The target was a MmcQ/YjbR family DNA-binding protein from Eubacteriales.

Target sequence: MNATAKEVMEYCLTKKDAYIEYPFGEIPIVFKVRKKIFAELYPNPEDYKITLKCDMVLADFYREQYPSIVVRGYHCPPVQQPYRNTIWIDRINKEILFDMIDHSFLQVIKSLPKREQIDFSEYL

Starting minibinder sequence: MSELDREAEEIVRKVLSGEMSEEEALELVRNDPEAAAKFAVNLLKLRGVKERMQEQVAEYVRRLSSSGSEESSASLEKFLRELIRRARQ

Predicted complex (target, then binder):
């Protein structure tokens, strides 16, 4: 696993109550909080990608700004794809990538029942 | 907070409350790159978007507003209308 992918995994795991699953063996590596996916890492050699949840407007914005680097979440069902971006992690500024991870985590937290959101007030 | 920031916040408040229509809000901001950018940023702040992400969007909005092309104007309007609609949800 390359250095960028290791840093991405570590960053995802800094999120409160984040945990890893391997639902299909080695690929993808799935990061969850409260049973919901906030990141899917595809650690194929030379072709490392991550799929993240994103507000639909921001998703379009990032696809326009980073053509060929940020694309629709094509691993997801068609109805979900407008709200998912897939990013080639070695081709984008790391600060921007980590901001996208933060955004994805927040999207998931905001989808939880309000009672559960209280436990994540530091992110809100 | 700048006066432009305060003005943009007021436009956001009015459009989200229904005091101002989407079209009225767009008329106030779309031809002033800084006003358009501040308007977009204020809508993103309501969604909890981080400052660095806000800055990236602000730069994009300024560029579209400054371009003068029909394509850029249409893209700007589409983007801003979608931000308003998402904020109302």
């Amino acid at each position: 696993m390359n250095a960028t992918a290791k840093e991405v995994m570590e960053y995802c795991l800094t999120k409160k109550d984040a945990y890893i699953e391997y639902p299909f063996g080695e690929i993808p590596i799935v990061f969850k909080v409260r049973k919901k996916i906030f990141a899917e890492l595809y650690p194929n050699p030379e072709d490392y990608k991550i799929t993240l949840k994103c507000d639909m407007v921001l998703a379009d914005f990032y696809r326009e700004q980073y053509p060929s680097i940020v694309v629709r979440g094509y691993h997801c069902p068609p109805v979900q794809q407008p709200y998912r971006n897939t990013i080639w992690i070695d081709r984008i500024n790391k600060e921007i990538l980590f901001d996208m991870i933060d955004h994805s985590f927040l999207q998931v937290i905001k989808s939880l029942p309000k009672r559960e959101q209280i436990d994540f007030s530091e992110y809100l | 907070m700048s006066e432009l920031d305060r003005e943009a916040e007021e436009i956001v408040r009015k459009v989200l409350s229904g005091e101002m229509s989407e079209e009225e809000a767009l008329e106030l901001v779309r031809n002033d790159p800084e006003a358009a950018a501040k308007f977009a940023v204020n809508l993103l702040k309501l969604r909890g978007v981080k400052e660095r992400m806000q800055e990236q969007v602000a730069e994009y909005v300024r560029r579209l507003s400054s371009s003068g092309s029909e394509e850029s104007s249409a893209s700007l309007e589409k983007f801003l209308r979608e931000l308003i609609r998402r904020a109302r949800q």

All structures and binding outcomes described here were predicted by computation, not measured.

## Step 1: R52->L

It seemed from the prediction that the R52->L variant bound less strongly than the running best, the starting design. In binder helix 4, R52 had rested against target D99 and formed a salt bridge with it. Leucine cannot pair with that charge, which may explain the loss, although the variant could not be placed reliably.

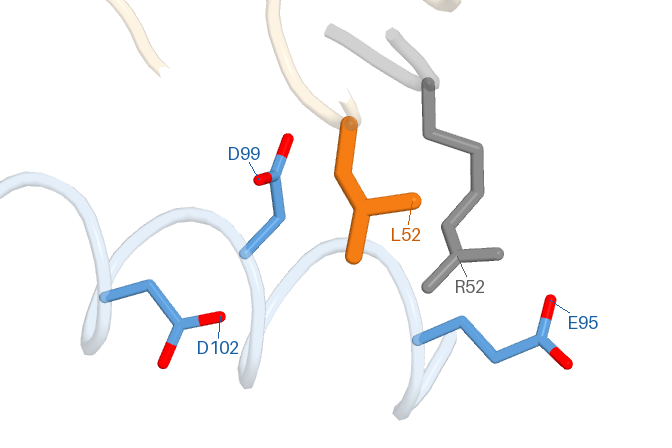
R52->L near target E95, D99 and D102, with the old side chain gray, the new one orange and target residues blue. Dashes in these pictures mark polar contacts in a single prediction; only those that persist from model to model count as bonds in the text.

## Step 2: R52->Y and M53->L

Summary for R52->Y with M53->L: a large predicted setback. Besides removing the same salt bridge, the pair replaced a methionine that had nestled among target Y62, D99, M100 and H103. Branched leucine may have fitted there less well, but no dependable complex emerged and neither mutation was tested alone.

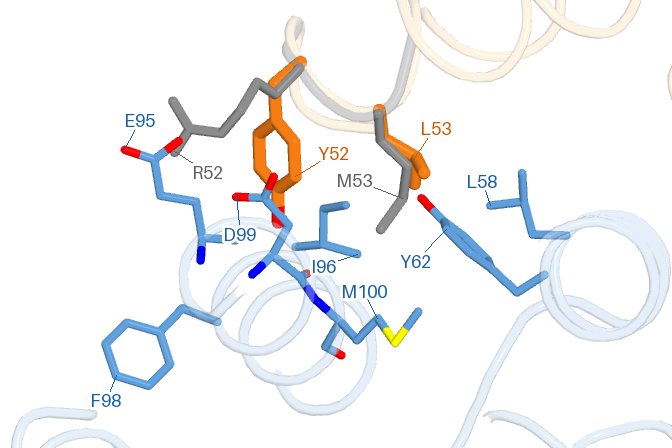
R52->Y and M53->L laid onto the earlier pose, near target Y62, D99 and M100.

## Step 3: Y60->R and F79->E

As a result of Y60->R and F79->E, much predicted affinity was lost. Binder Y60, in helix 4, had lain against target F61 and hydrogen-bonded to E64, while binder F79, in helix 5, had covered target V57. The new arrangement was uncertain, but trading aromatic rings for charges probably suited this hydrophobic surface poorly.

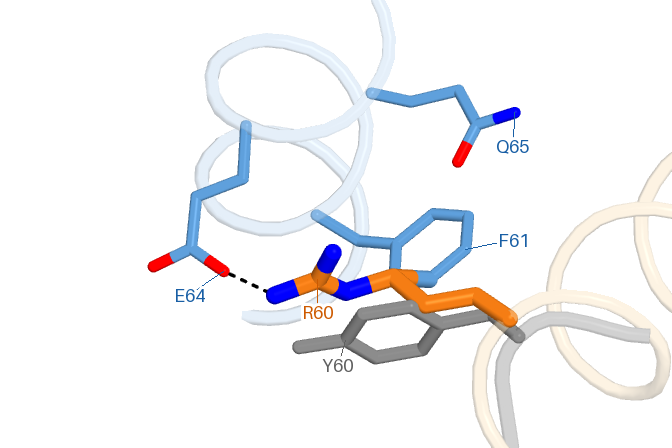
Y60->R near target F61, E64 and Q65.

## Step 4: K50->S and E82->G

The variant with K50->S and E82->G seemed, as modelled, to bind about as strongly as the running best. Binder loop residue 50 gave up its salt bridge to target D102, and residue 82, in helix 5, lost most of its contact with target M56 and V57. New contacts, including a hydrogen bond from binder Q56 to target D99, may have compensated. Neither mutation was kept.

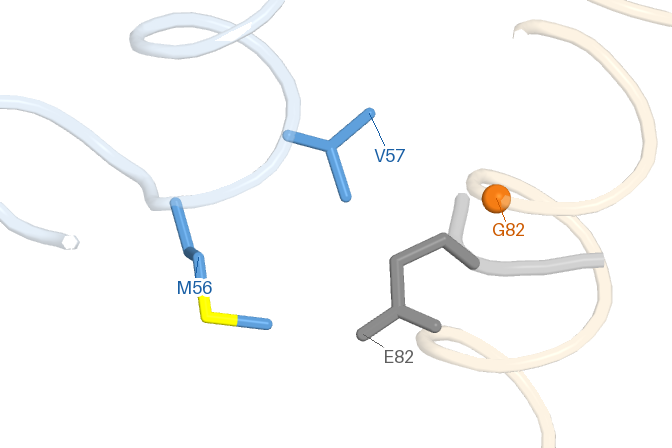
E82->G near target M56 and V57.

## Step 5: V57->E

Summary for V57->E: a large setback in predicted binding. The binder's own V57, in helix 4, had pressed against target F61. The variant had no trustworthy placement, but the cost of burying a carboxylate against that nonpolar ring was a likely cause.

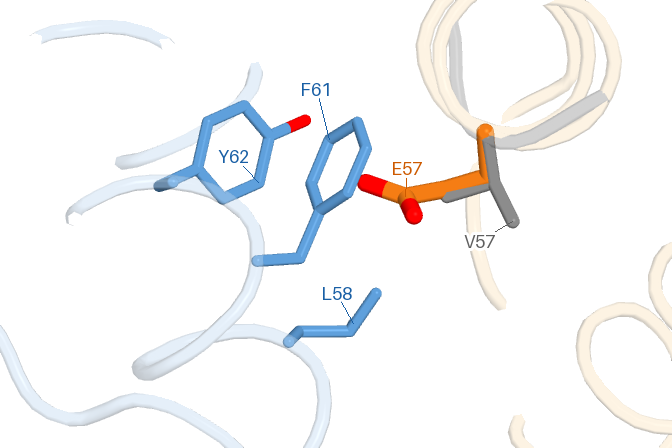
Binder V57->E laid onto the earlier pose, near target L58, F61 and Y62.

## Step 6: E82->G

As a result of E82->G alone, predicted affinity was neither gained nor lost, and the running best stood. Glutamate had leaned on target M56 and V57, whereas glycine only grazed V57. The glutamate therefore appeared to offer little net benefit.

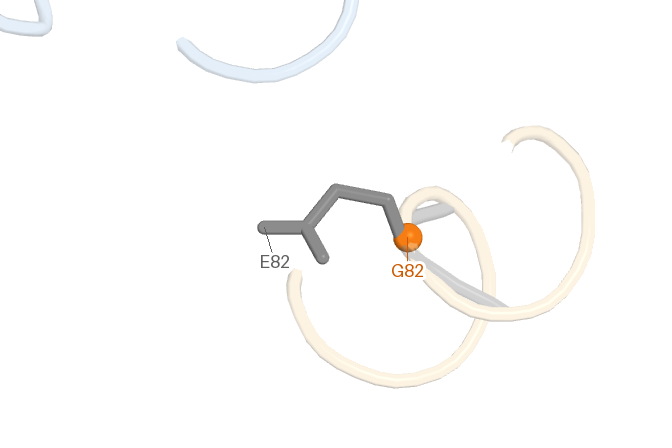
E82->G with the old binder laid onto the new pose and no target residue close enough to draw.

## Step 7: Q56->W and F79->V

It seemed that the variant with Q56->W and F79->V bound far less strongly than the running best, according to the prediction. Binder Q56, in helix 4, had touched target F61, and binder F79 had touched target V57. Tryptophan may have crowded one site or valine underfilled the other, but no reliable structure was available to decide.

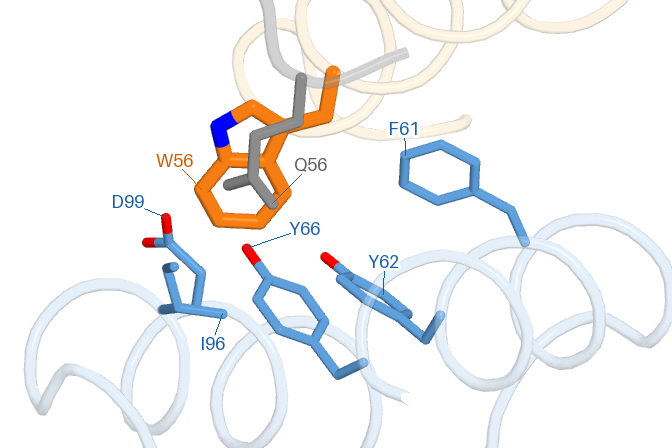
Q56->W near target F61, Y62 and Y66.

## Step 8: K50->L and Q56->Y

Summary for K50->L with Q56->Y: a neutral change in predicted binding. Binder L50 exchanged a salt bridge for packing against target D102, H103 and L106. Binder Y56 retained target F61, reached Y62 and I96, and hydrogen-bonded to D99. These broader contacts brought no evident advantage, and the pair was dropped.

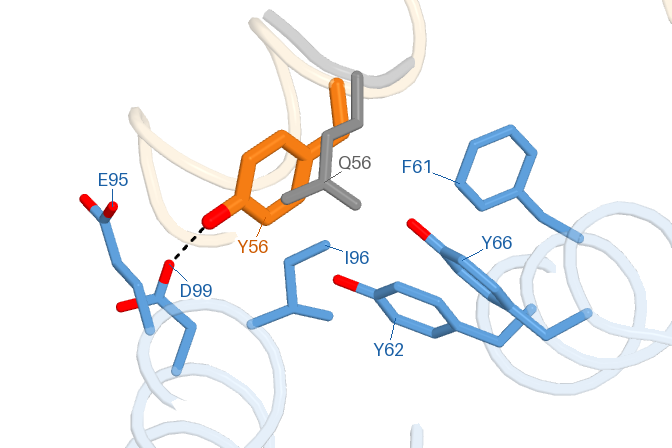
Q56->Y near target F61, Y62, I96 and D99.

## Step 9: G48->L and V49->Y

As a result of G48->L and V49->Y, computed affinity was essentially unchanged. In the binder loop, L48 settled against target K110, which glycine had only brushed, and Y49 kept valine's contact with target L58 while adding a hydrogen bond to D55. Binder R47 lost its backbone hydrogen bond to target K110, perhaps offsetting the gains. The starting design remained the running best.

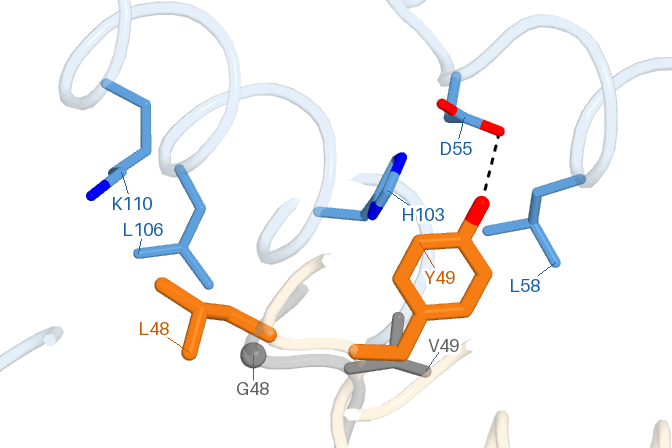
G48->L and V49->Y near target D55, L58 and K110.

## Step 10: R52->N and Q56->F

The variant with R52->N and Q56->F seemed, in the computation, to bind less strongly than the running best, and its position on the target was unresolved. An aromatic residue at binder position 56 had been tolerated in step 8, so suspicion fell tentatively on the lost salt bridge to target D99.

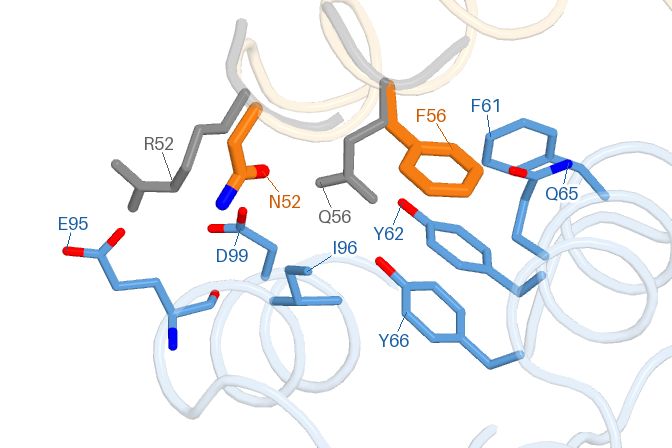
R52->N and Q56->F laid onto the earlier pose, near target F61, Y62 and D99.

## Step 11: Q56->I and F79->L

Summary for Q56->I with F79->L: a large predicted setback. The original residues had met target F61 and V57, respectively, and their replacements could not be located with confidence. As in steps 3 and 7, a steep decline accompanied removal of binder F79, suggesting that its ring mattered, though a second mutation was present each time.

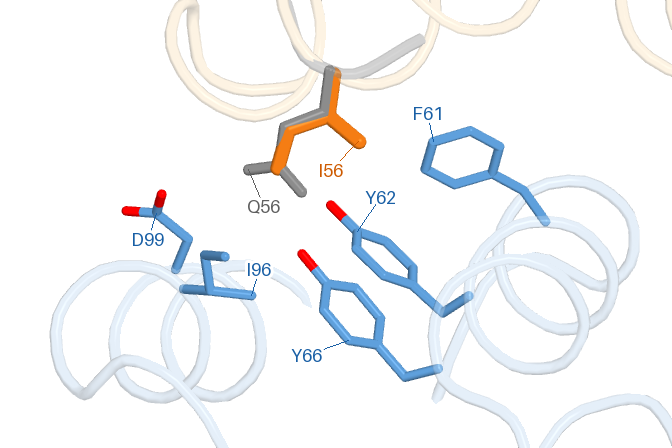
Q56->I laid onto the earlier pose, near target F61, Y62 and I96.

## Step 12: V49->I

As a result of V49->I, much predicted affinity was gained, and the variant became the running best. Isoleucine kept the loop's contact with target L58 and extended it to D55. Nearby, the backbone of binder G48 gained a hydrogen bond to target K110, and binder Q56 gained one to target D99. One extra carbon may have seated the loop more snugly and so adjusted the neighboring interface.

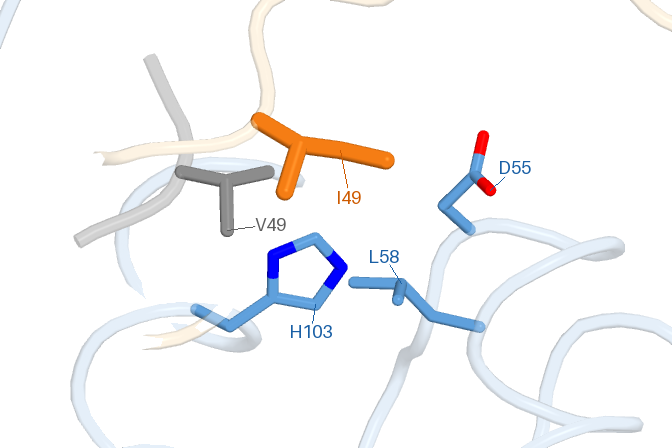
V49->I near target D55, L58 and H103.

## Step 13: R47->M and E82->R

It seemed from the model that the variant with R47->M and E82->R bound more strongly than the running best, and both mutations were carried forward. Binder E82 had by then no consistent contact, whereas R82 lay against target V57 and formed a salt bridge with D60. In binder helix 3, M47 made a backbone hydrogen bond to target K110, and binder R86 took over R47's salt bridge to target D55. Better charge matching near D60 was a plausible reason, but the two contributions were not separated.

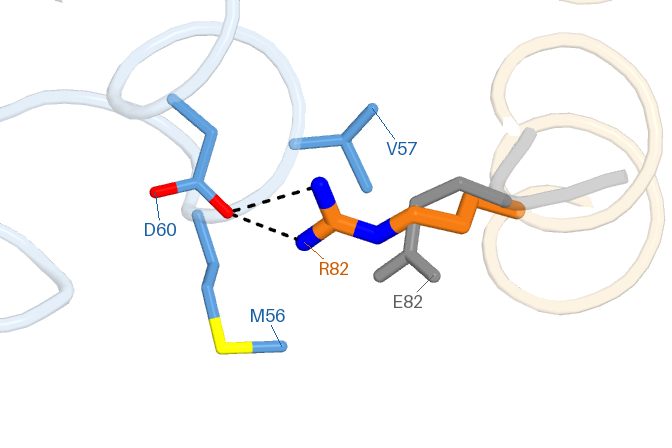
E82->R near target M56, V57 and D60.

## Step 14: Q56->M

Summary for Q56->M: a predicted setback, so glutamine stayed. Its amide had hydrogen-bonded to target Y62 and D99. Methionine instead lay against target F61, Q65 and Y66, while binder M53 lost contact with target M100 and H103. The new packing apparently did not repay these losses.

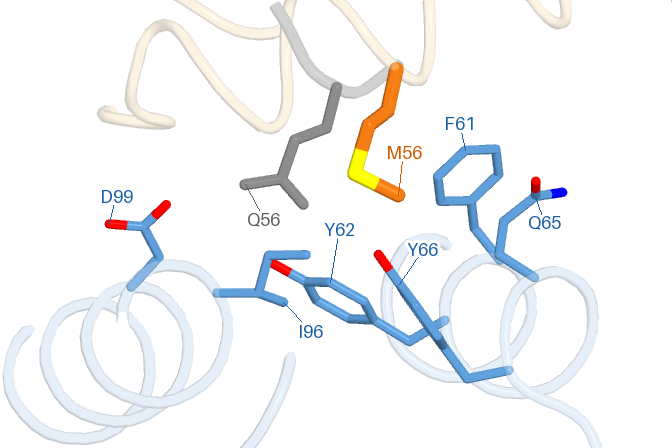
Q56->M near target F61, Y62, Q65, Y66 and D99.

## Step 15: A40->V and R82->F

As a result of A40->V and R82->F, modelled affinity was neither gained nor lost, and neither mutation was kept. Binder position 40, in helix 3, made no lasting target contact with either residue. F82 surrendered the salt bridge but spread over target M56, V57 and D60, suggesting that packing could substitute for charge pairing there.

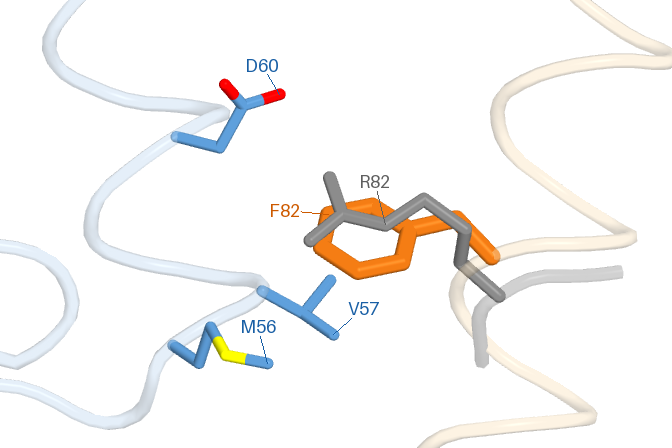
R82->F near target M56, V57 and D60.

## Step 16: K50->S and R52->L

The variant with K50->S and R52->L seemed, as predicted, to bind more strongly than the running best, and it took that place. Binder K50 had only skimmed the target, whereas S50 hydrogen-bonded to target D99. Binder L52 exchanged salt bridges to target E95 and D99 for packing against E95, I96 and D99.

The same leucine had been unfavorable in step 1. Serine may now have supplied D99 with a polar partner, freeing position 52 for hydrophobic contact, although the mutations adopted in between could also have mattered.

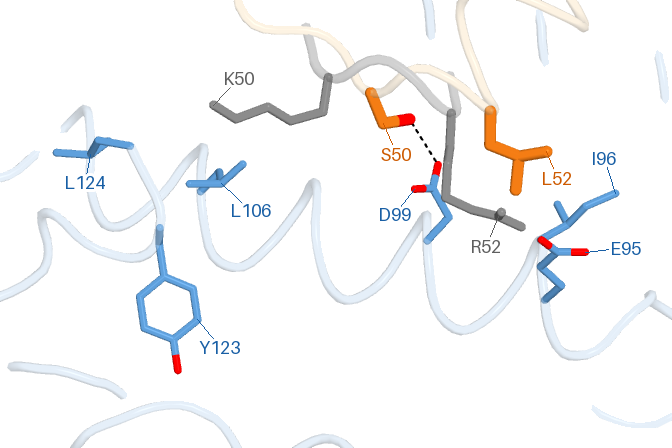
K50->S and R52->L near target E95, I96 and D99.

## Step 17: L52->R and R82->E

Summary for L52->R with R82->E: a large predicted setback, and both reversions were discarded. Binder R52 recovered its salt bridge to target D99, but binder S50 lost its hydrogen bond to that residue, as though the two competed. Binder E82 still touched target V57 but could not pair with D60 and may have been repelled by it. Either mutation could have dominated.

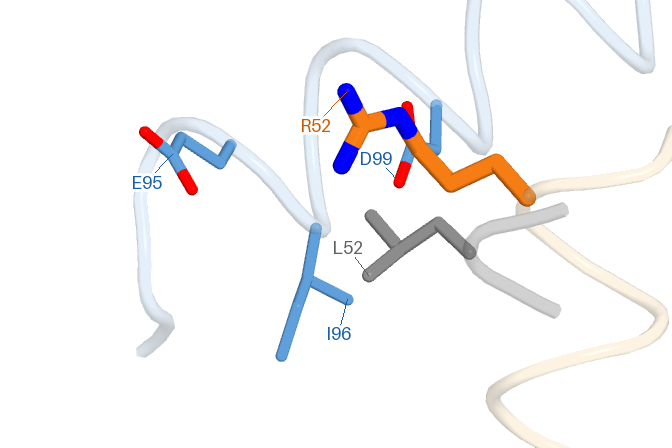
L52->R near target E95, I96 and D99.

## Step 18: F79->Y

As a result of F79->Y, much predicted affinity was lost. Both rings lay against target V57 and F61, so the contacts did not explain the result. One possibility was that the added hydroxyl shed water without finding a partner on this hydrophobic patch.

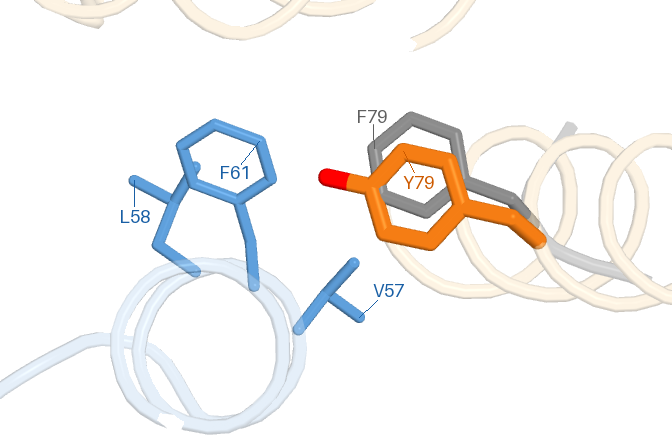
F79->Y near target V57, L58 and F61.

## The resulting design

The best design overall came from step 16. It carried R47->M, V49->I, K50->S, R52->L and E82->R, had a confidently modelled interface, and was predicted to bind far better than the starting design.

Final sequence: MSELDREAEEIVRKVLSGEMSEEEALELVRNDPEAAAKFAVNLLKLMGISELMQEQVAEYVRRLSSSGSEESSASLEKFLRRLIRRARQ

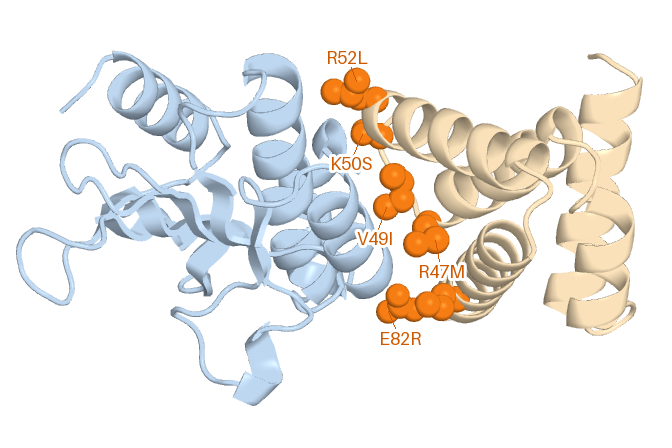
The final complex, with the target pale blue, the binder pale orange and side chains that differ from the start as orange spheres.

The predictions favored a binder that covered target V57, L58, F61 and Y62 with closely fitting, largely nonpolar side chains, supplied by binder I49, M53, V57, Y60, F79 and L83. Single mutations gave the clearest evidence: isoleucine over valine at 49, valine over glutamate at 57, and phenylalanine over tyrosine at 79.

Around that patch, they favored polar partners: binder Q56 for target Y62 and Y66, binder R82 for target D60, and binder S50 for target D99, with leucine alongside at 52. Binder R86 paired with target D55 but was never varied, and position 82 also appeared to accept phenylalanine. The changes to avoid were adding charge to the hydrophobic patch, replacing binder F79, putting methionine at 56, and removing binder R52 without giving target D99 another partner.